User: The target is a HAD family hydrolase from Bacillota.

Target sequence: MKKYRAIFFDWDGTAVVSRTASADKVIKPMIELLKQEIKLIIISGTTYENINGGLLHTLVPQEYLGNLYLGLGRGAYNYGFTGGEPVLMNCILPNAEEKILIHKITFSVHQYLLQKHNLNTDIVFSRPNYCKLDIMVDKNRKDKLFLQIDEISQAETLLKKHGLKNGLTDIINICKEIAHKYSINIDVTTDAKYVEIGISTKSDNVNYFMDKVIAANSITKEECCFFGDEFTYLTDDIRGSDAYMITNQTIDCDFFDVSSKPLKLPTNVNHIGGGTDKFIDFLSRQCKL

Starting minibinder: MTEVETLRDYVEQKAERVKRDDDEDNPPNLEELEIFLSSLSGSDDPDMQEVVAEALSTIRRLR

Predicted complex (target, then binder):
Amino acid sequence: MKKYRAIFFDWDGTAVVSRTASADKVIKPMIELLKQEIKLIIISGTTYENINGGLLHTLVPQEYLGNLYLGLGRGAYNYGFTGGEPVLMNCILPNAEEKILIHKITFSVHQYLLQKHNLNTDIVFSRPNYCKLDIMVDKNRKDKLFLQIDEISQAETLLKKHGLKNGLTDIINICKEIAHKYSINIDVTTDAKYVEIGISTKSDNVNYFMDKVIAANSITKEECCFFGDEFTYLTDDIRGSDAYMITNQTIDCDFFDVSSKPLKLPTNVNHIGGGTDKFIDFLSRQCKL
Amino acid sequence: MTEVETLRDYVEQKAERVKRDDDEDNPPNLEELEIFLSSLSGSDDPDMQEVVAEALSTIRRLR
Repeated sequence: MKKYRAIFFDWDGTAVVSRTASADKVIKPMIELLKQEIKLIIISGTTYENINGGLLHTLVPQEYLGNLYLGLGRGAYNYGFTGGEPVLMNCILPNAEEKILIHKITFSVHQYLLQKHNLNTDIVFSRPNYCKLDIMVDKNRKDKLFLQIDEISQAETLLKKHGLKNGLTDIINICKEIAHKYSINIDVTTDAKYVEIGISTKSDNVNYFMDKVIAANSITKEECCFFGDEFTYLTDDIRGSDAYMITNQTIDCDFFDVSSKPLKLPTNVNHIGGGTDKFIDFLSRQCKL
Repeated sequence: MTEVETLRDYVEQKAERVKRDDDEDNPPNLEELEIFLSSLSGSDDPDMQEVVAEALSTIRRLR
């Protein structure tokens, strides 16, 4: 087993089993790796307060926090630590005009789907750099606020029933066509139940850290690995959220999928399965190398 | 449904969803919805002006 000098990983579904699950199991090997001066970079679509209730950093001795980083908000926020406190190193946020445009685009998509396809949707405005459009309004995810594999086929069936013959691909194309009418660069992503319309992706988080942390510390791409549970393609053309960590800057790093039953993985992603327990076991083995 | 009717229908549905106890990751953010609705206040269409005013009143009562 290769010893890595930097480990990028998703949080929900990879490091912890759910949003409210304790970090008690994963934090132990994390602290040891941070003590060894291994860079640990959490990459997530959520915000700081949703990572162990916003208190993850309080579990790490202050002297080791300099090796912990968080790339959050689907590209919006990149954190490091100084003096035991989180420091925003970089952000990508819409200005007031751009925020209005993102909302207008999302509402136009809602109107189009309702009028042309009789598909009711709900617009969620809880994230700083994108709107979420709920296309499966009758499904509730409860505490597991991430992709459920059976949701892909459920979404495809629902969308085809409403005349969207190519399912999620049609939804993505509709969003892009509508967005093209506005003066803003939009990234459209989906996790089946939600379509995310806004600026930035997880690609922006990882590219920032590859430049500002990895290159800056003379860490080679071969010494970096990435862990996630959402590398699977949702359809032939739609990447899962963790696949956005694969970029021109990261393509030569090692990628590991812990999900149980991926549909189709990018060719450079190694399927290992085993969920959160396998990820924690990997970290524990890294501690011994 | 016209665009005006779609907006009215959407705000009514959103108000109903806000009344439900919902533990999803993305709770309704009425402040941002109000900002979006306010951005539509400049419409030249009298029917849109009326629906936006009704929608803002509805959202403000829920806050």

All structures and binding changes here are a computational model's predictions, not observations.

The first candidate is L33F. How does it fare?

Reply: It ranks better and becomes the best design so far. Like leucine before it, Phe33 in the binder's second helix rests against the target's Phe125, and an aromatic ring may suit that partner better. The binder's Tyr10 also gains a hydrogen bond to the target's Asp122.

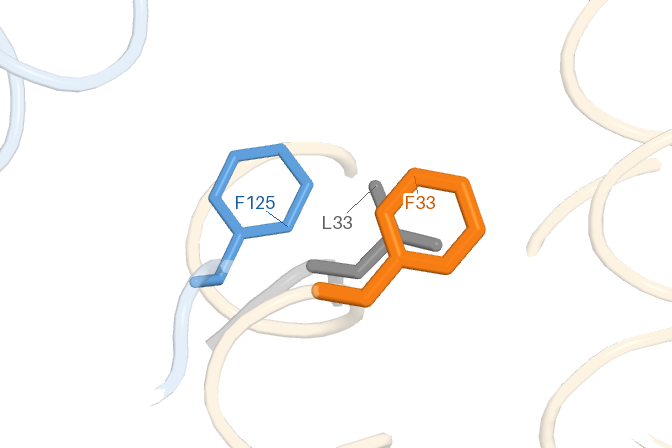
L33F beside Phe125, with the old side chain gray, the new one orange and the target's residues blue. Dashes in these pictures mark polar contacts in a single prediction; the text follows the consensus of the predictions, so the two can differ.

User: What about D25Y/E32L/L40E?

Reply: This candidate ranks far worse and is dropped. The binder's loop residue Asp25 and second-helix Glu32 lose their salt bridges to the target's Lys132 and Lys99. Tyr25 lies against the target's Val124 instead, and Leu32 against His103, Phe125 and Ser126. The binder's Asn26 also loses its hydrogen bonds to the target's Lys132 and Tyr194. A new salt bridge from Glu40 to the target's Lys104 apparently cannot compensate, though no single substitution can be blamed.

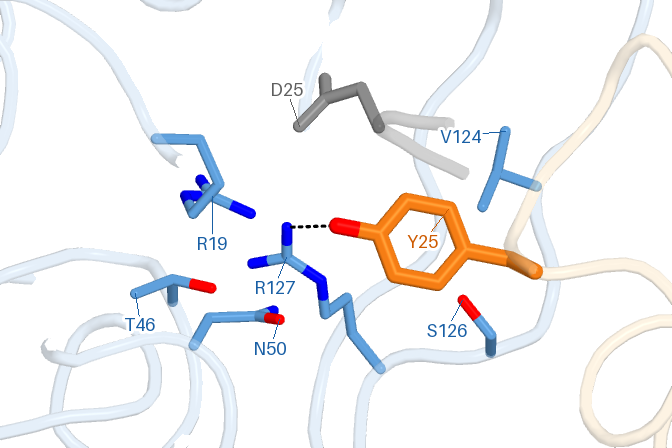
D25Y, with the old binder laid onto the new pose, near the target's Arg19, Val124, Ser126 and Arg127.

User: And Y10W, in the first helix?

Reply: It is expected to hurt, so tyrosine stays. Tyr10 sits among the target's Phe107, His110 and Ile123, hydrogen bonding to Asp122 and the Ile123 backbone. Tryptophan reaches Phe125 but loses those bonds and the His110 contact, which suggests that the hydroxyl matters more than ring size.

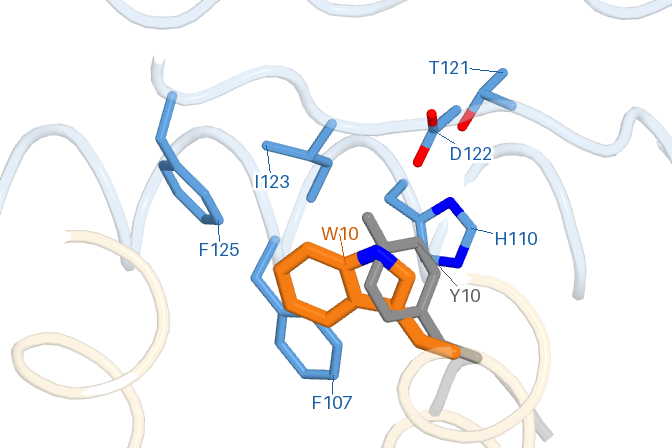
Y10W among the target's Phe107, His110, Asp122, Ile123 and Phe125.

User: What does R17L/E32M/F36L do?

Reply: It ranks far worse and is set aside. The model cannot place this binder reliably, so there are no new contacts to interpret. The substitutions remove Arg17 and Glu32, which form salt bridges with the target's Asp122 and Lys99, and the Phe36 ring, which covers the target's His103, Lys104 and Phe107. Their separate effects cannot be untangled here.

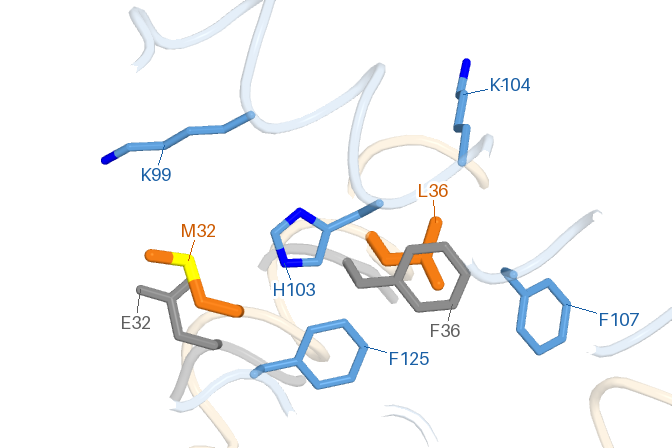
E32M and F36L with the target's Lys99, His103, Lys104, Phe107 and Phe125.

User: How about E32Q?

Reply: It is predicted to be neutral and is not adopted. Glutamine stays against the target's Phe125 and trades the Lys99 salt bridge for contact with His103, while the binder's Asp25 loses its bridge to the target's Lys132. A negative charge at position 32 seems dispensable.

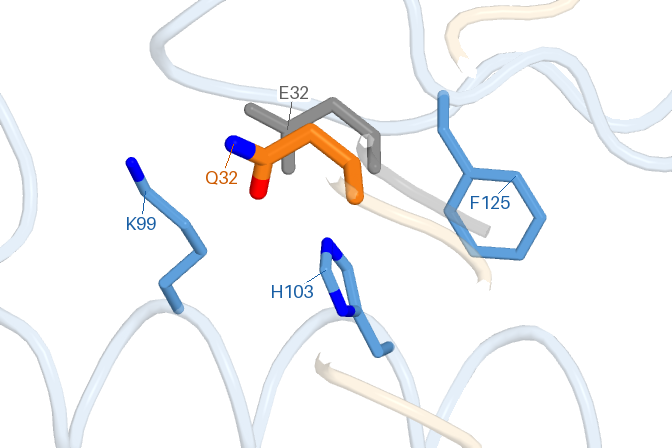
E32Q near the target's Lys99, His103 and Phe125.

User: What happens with F33W?

Reply: The candidate ranks worse, and Phe33 remains. Either ring touches the target's Phe125, so the contacts do not explain the difference. Tryptophan may simply be too bulky.

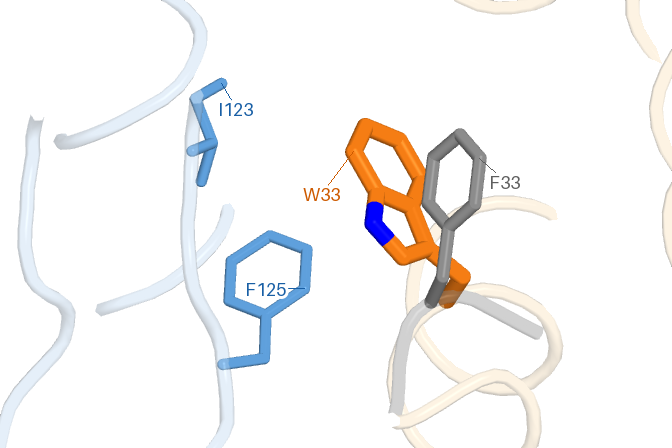
F33W beside the target's Ile123 and Phe125.

User: And D25Q, in the loop?

Reply: By the model, this binder is less likely to bind, so Asp25 stays. Its salt bridge with the target's Lys132 gives way to a contact between glutamine and the target's Leu145. A neutral amide is probably a poorer partner for this positively charged region.

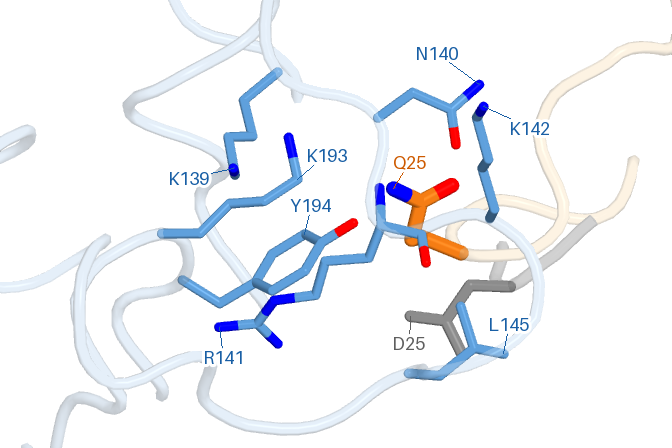
D25Q near the target's Lys142, Leu145, Lys193 and Tyr194.

User: How does E32V compare?

Reply: It ranks far worse and is discarded. Valine touches the target's His103 and Phe125 and loses Lys99, but so does glutamine, at no apparent cost. The cause may instead be valine's short, nonpolar, beta-branched side chain, which also suits a helix poorly.

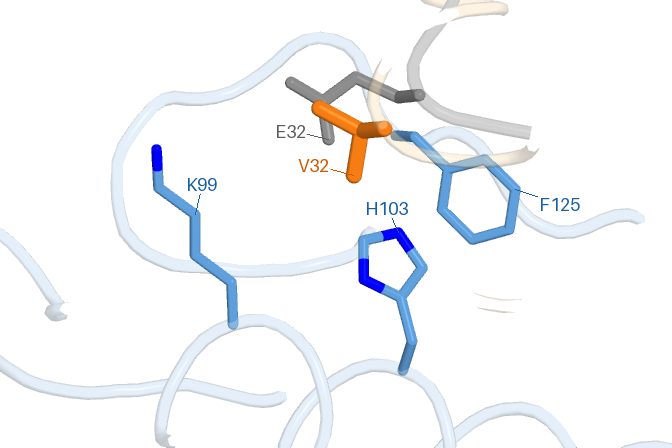
E32V with the target's Lys99, His103 and Phe125.

User: And E32L?

Reply: It is predicted to be harmful, though less so than valine, and Glu32 is retained. Leucine likewise leaves the target's Lys99 for His103 while keeping Phe125. Since leucine is comfortable in helices, the result suggests that this position also prefers a polar tip.

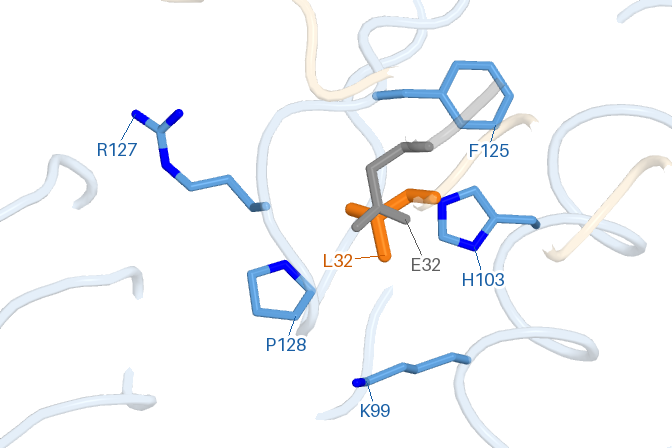
E32L near the target's Lys99, His103, Phe125 and Arg127.

User: What about S39A, in the second helix?

Reply: The model ranks it far worse, so serine stays. Both residues lie against the target's Ile100, and the binder's Glu3 even gains contact with the target's Gln111. The contacts leave this large penalty for removing a hydroxyl unexplained.

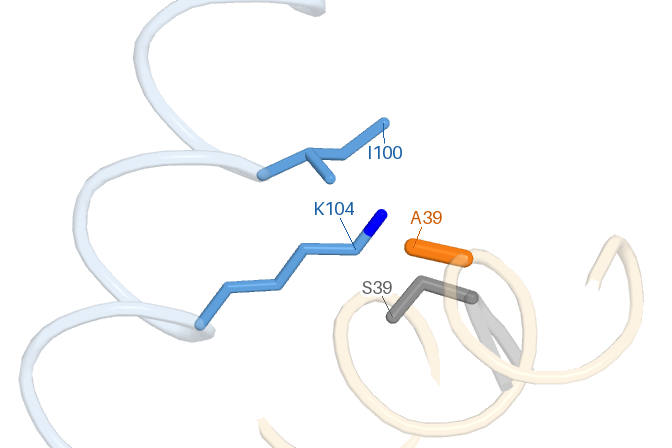
S39A beside the target's Ile100 and Lys104.

User: How does T6V/D22N/G42V do?

Reply: It is predicted to be beneficial and becomes the best design so far. In the first helix, Thr6 hydrogen bonds to the target's Gln111 and touches Gln115. Val6 gives up the bond but nestles among Phe107, Gln111, Leu114 and Gln115, and the binder's Glu3 also meets Gln111. In the binder's loops, Asp22 only grazes the target's Asn140, and neither Asn22 nor either residue at position 42 makes lasting contact. Better nonpolar packing by valine is plausible, but no candidate isolates it.

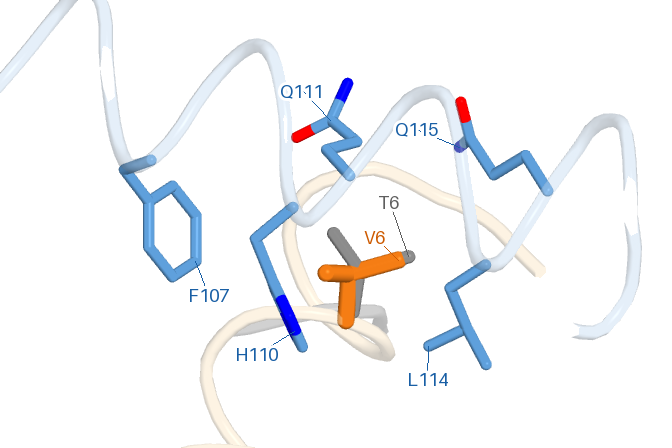
T6V among the target's Phe107, His110, Gln111, Leu114 and Gln115.

User: What is the effect of R17A?

Reply: It is predicted to be deleterious and is not kept. Arg17, in the first helix, lies along the target's Asp122 and forms a salt bridge with it, whereas alanine does not engage the target. That charge pair seems to be worth more than the hydrogen bond the binder's Gln13 gains to the backbone of the target's Thr121.

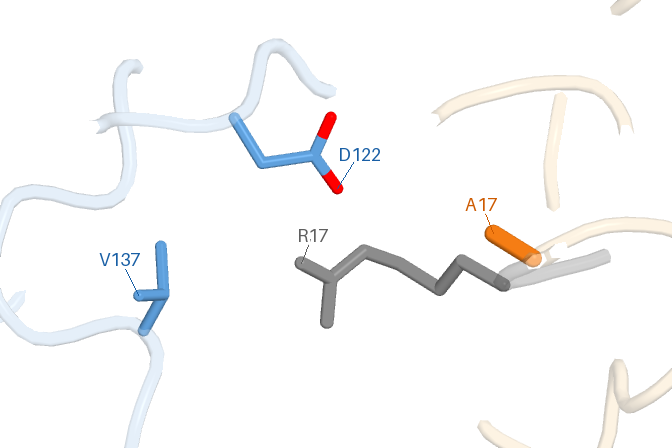
R17A near the target's Asp122 and Val137.

User: And Q13L/K14L/D25H?

Reply: This one ranks far worse, leaving the best design so far unchanged. In the first helix, Gln13 hydrogen bonds to the target's Asn120, and Lys14 engages Asp122 and the Ile123 backbone. Neither leucine holds on to the target. Asp25, which in this design forms salt bridges with the target's Arg19 and Arg127, becomes a histidine that touches Lys142, Asp143 and Leu145 and hydrogen bonds to the Lys142 backbone. The lost polar pairings probably hurt, but their individual shares are unknown.

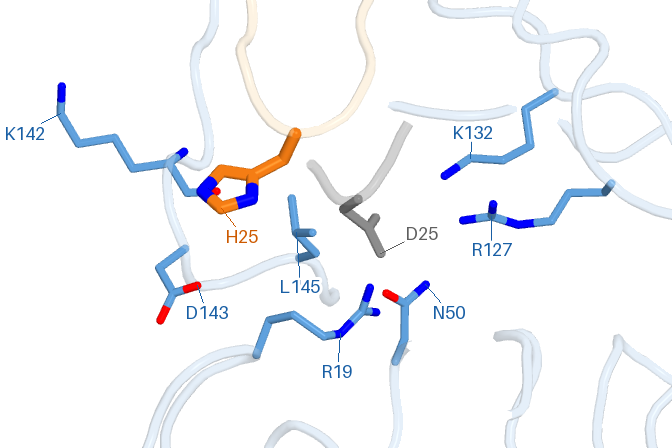
D25H with the target's Arg19, Arg127, Lys142, Asp143 and Leu145.

User: What does E32Q do now that the binder carries T6V/D22N/G42V?

Reply: Here it is expected to help, giving a new best design so far. Gln32 stays against the target's Lys99 and Phe125, without the salt bridge or the His103 contact. The binder's Ile35 gains contact with the target's Ile100, while Phe33 leaves the target's Phe125. The second helix may settle a little differently, and the earlier neutral result suggests that the benefit depends on the surrounding sequence.

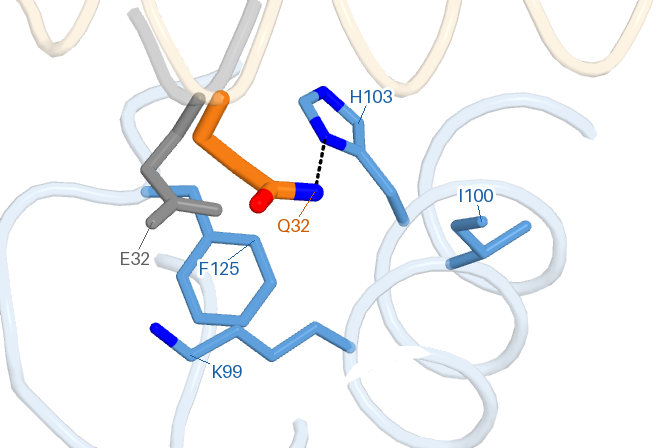
E32Q near the target's Lys99, Ile100, His103 and Phe125.

User: What about V4A?

Reply: It is predicted to be harmless but brings no gain, so Val4 stays. Neither side chain at this first-helix position keeps contact with the target, which fits the lack of change.

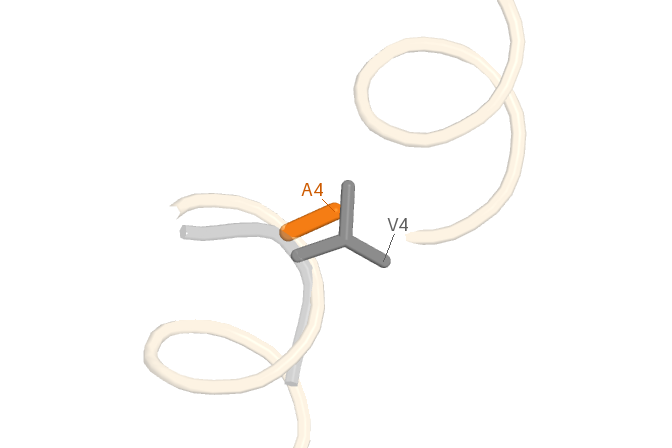
V4A, with no target residue close enough to be drawn.

User: And Y10W on the present design?

Reply: It ranks far worse, and Tyr10 is kept. Tryptophan retains the target's Phe107, His110 and Ile123 and adds Phe125, but again loses the hydrogen bonds to Asp122 and the Ile123 backbone. The binder's Phe33 and Phe36 gain contact with Phe125, while Pro27, Ile35 and Phe36 lose the target's Ser126, Ile100 and Lys104, respectively. Extra aromatic contact appears to be no replacement for tyrosine's hydrogen bonds.

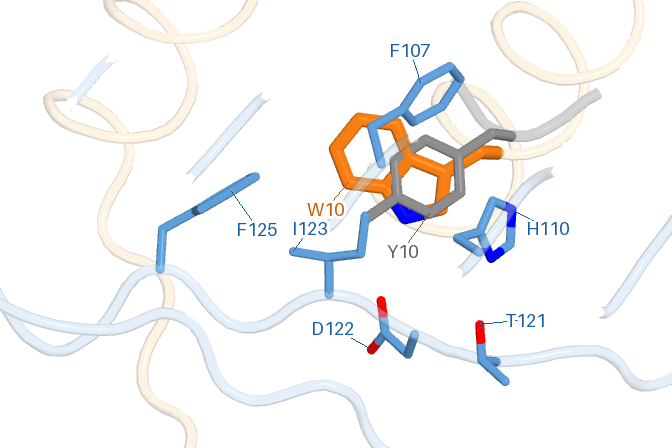
Y10W amid the target's Phe107, His110, Asp122, Ile123 and Phe125.

User: Which design is best overall?

Reply: The one carrying T6V/D22N/E32Q/L33F/G42V, which ranks far better than the start and has a confidently predicted interface.

Final sequence: MTEVEVLRDYVEQKAERVKRDNDEDNPPNLEQFEIFLSSLSVSDDPDMQEVVAEALSTIRRLR

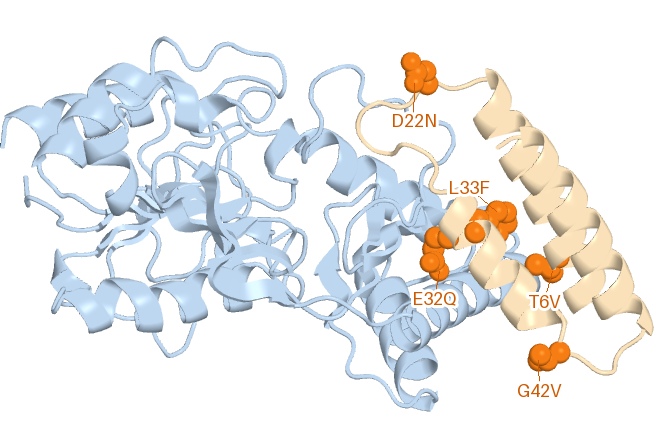
The whole final complex, with the target pale blue, the binder pale orange and the side chains that differ from the start as orange spheres.

User: What does this target want from a binder?

Reply: The predictions favor nonpolar packing around the target's Phe107, flanked by polar pairings. The binder's Val6, Leu7, Tyr10 and Phe36 cover that ring, although valine's benefit appears only in combination. Position 10 favors tyrosine, whose hydroxyl can bond to the target's Asp122 and Ile123 backbone. Position 17 favors arginine facing Asp122, with the binder's Lys14 and Gln13 adding polar contacts nearby. In the binder's loop, position 25 favors a negative charge toward the target's Arg19, Arg127 and Lys132, with Asn26 hydrogen bonding alongside.

In the second helix, the model prefers a long polar side chain at 32, with glutamine matching or beating glutamate, and serine at 39 against the target's Ile100. Phenylalanine is favored at 33, though it no longer touches the target's Phe125 in the final design.

The predictions argue against tryptophan at 10 or 33, valine or leucine at 32, alanine at 17 or 39, and giving up the charge at 25.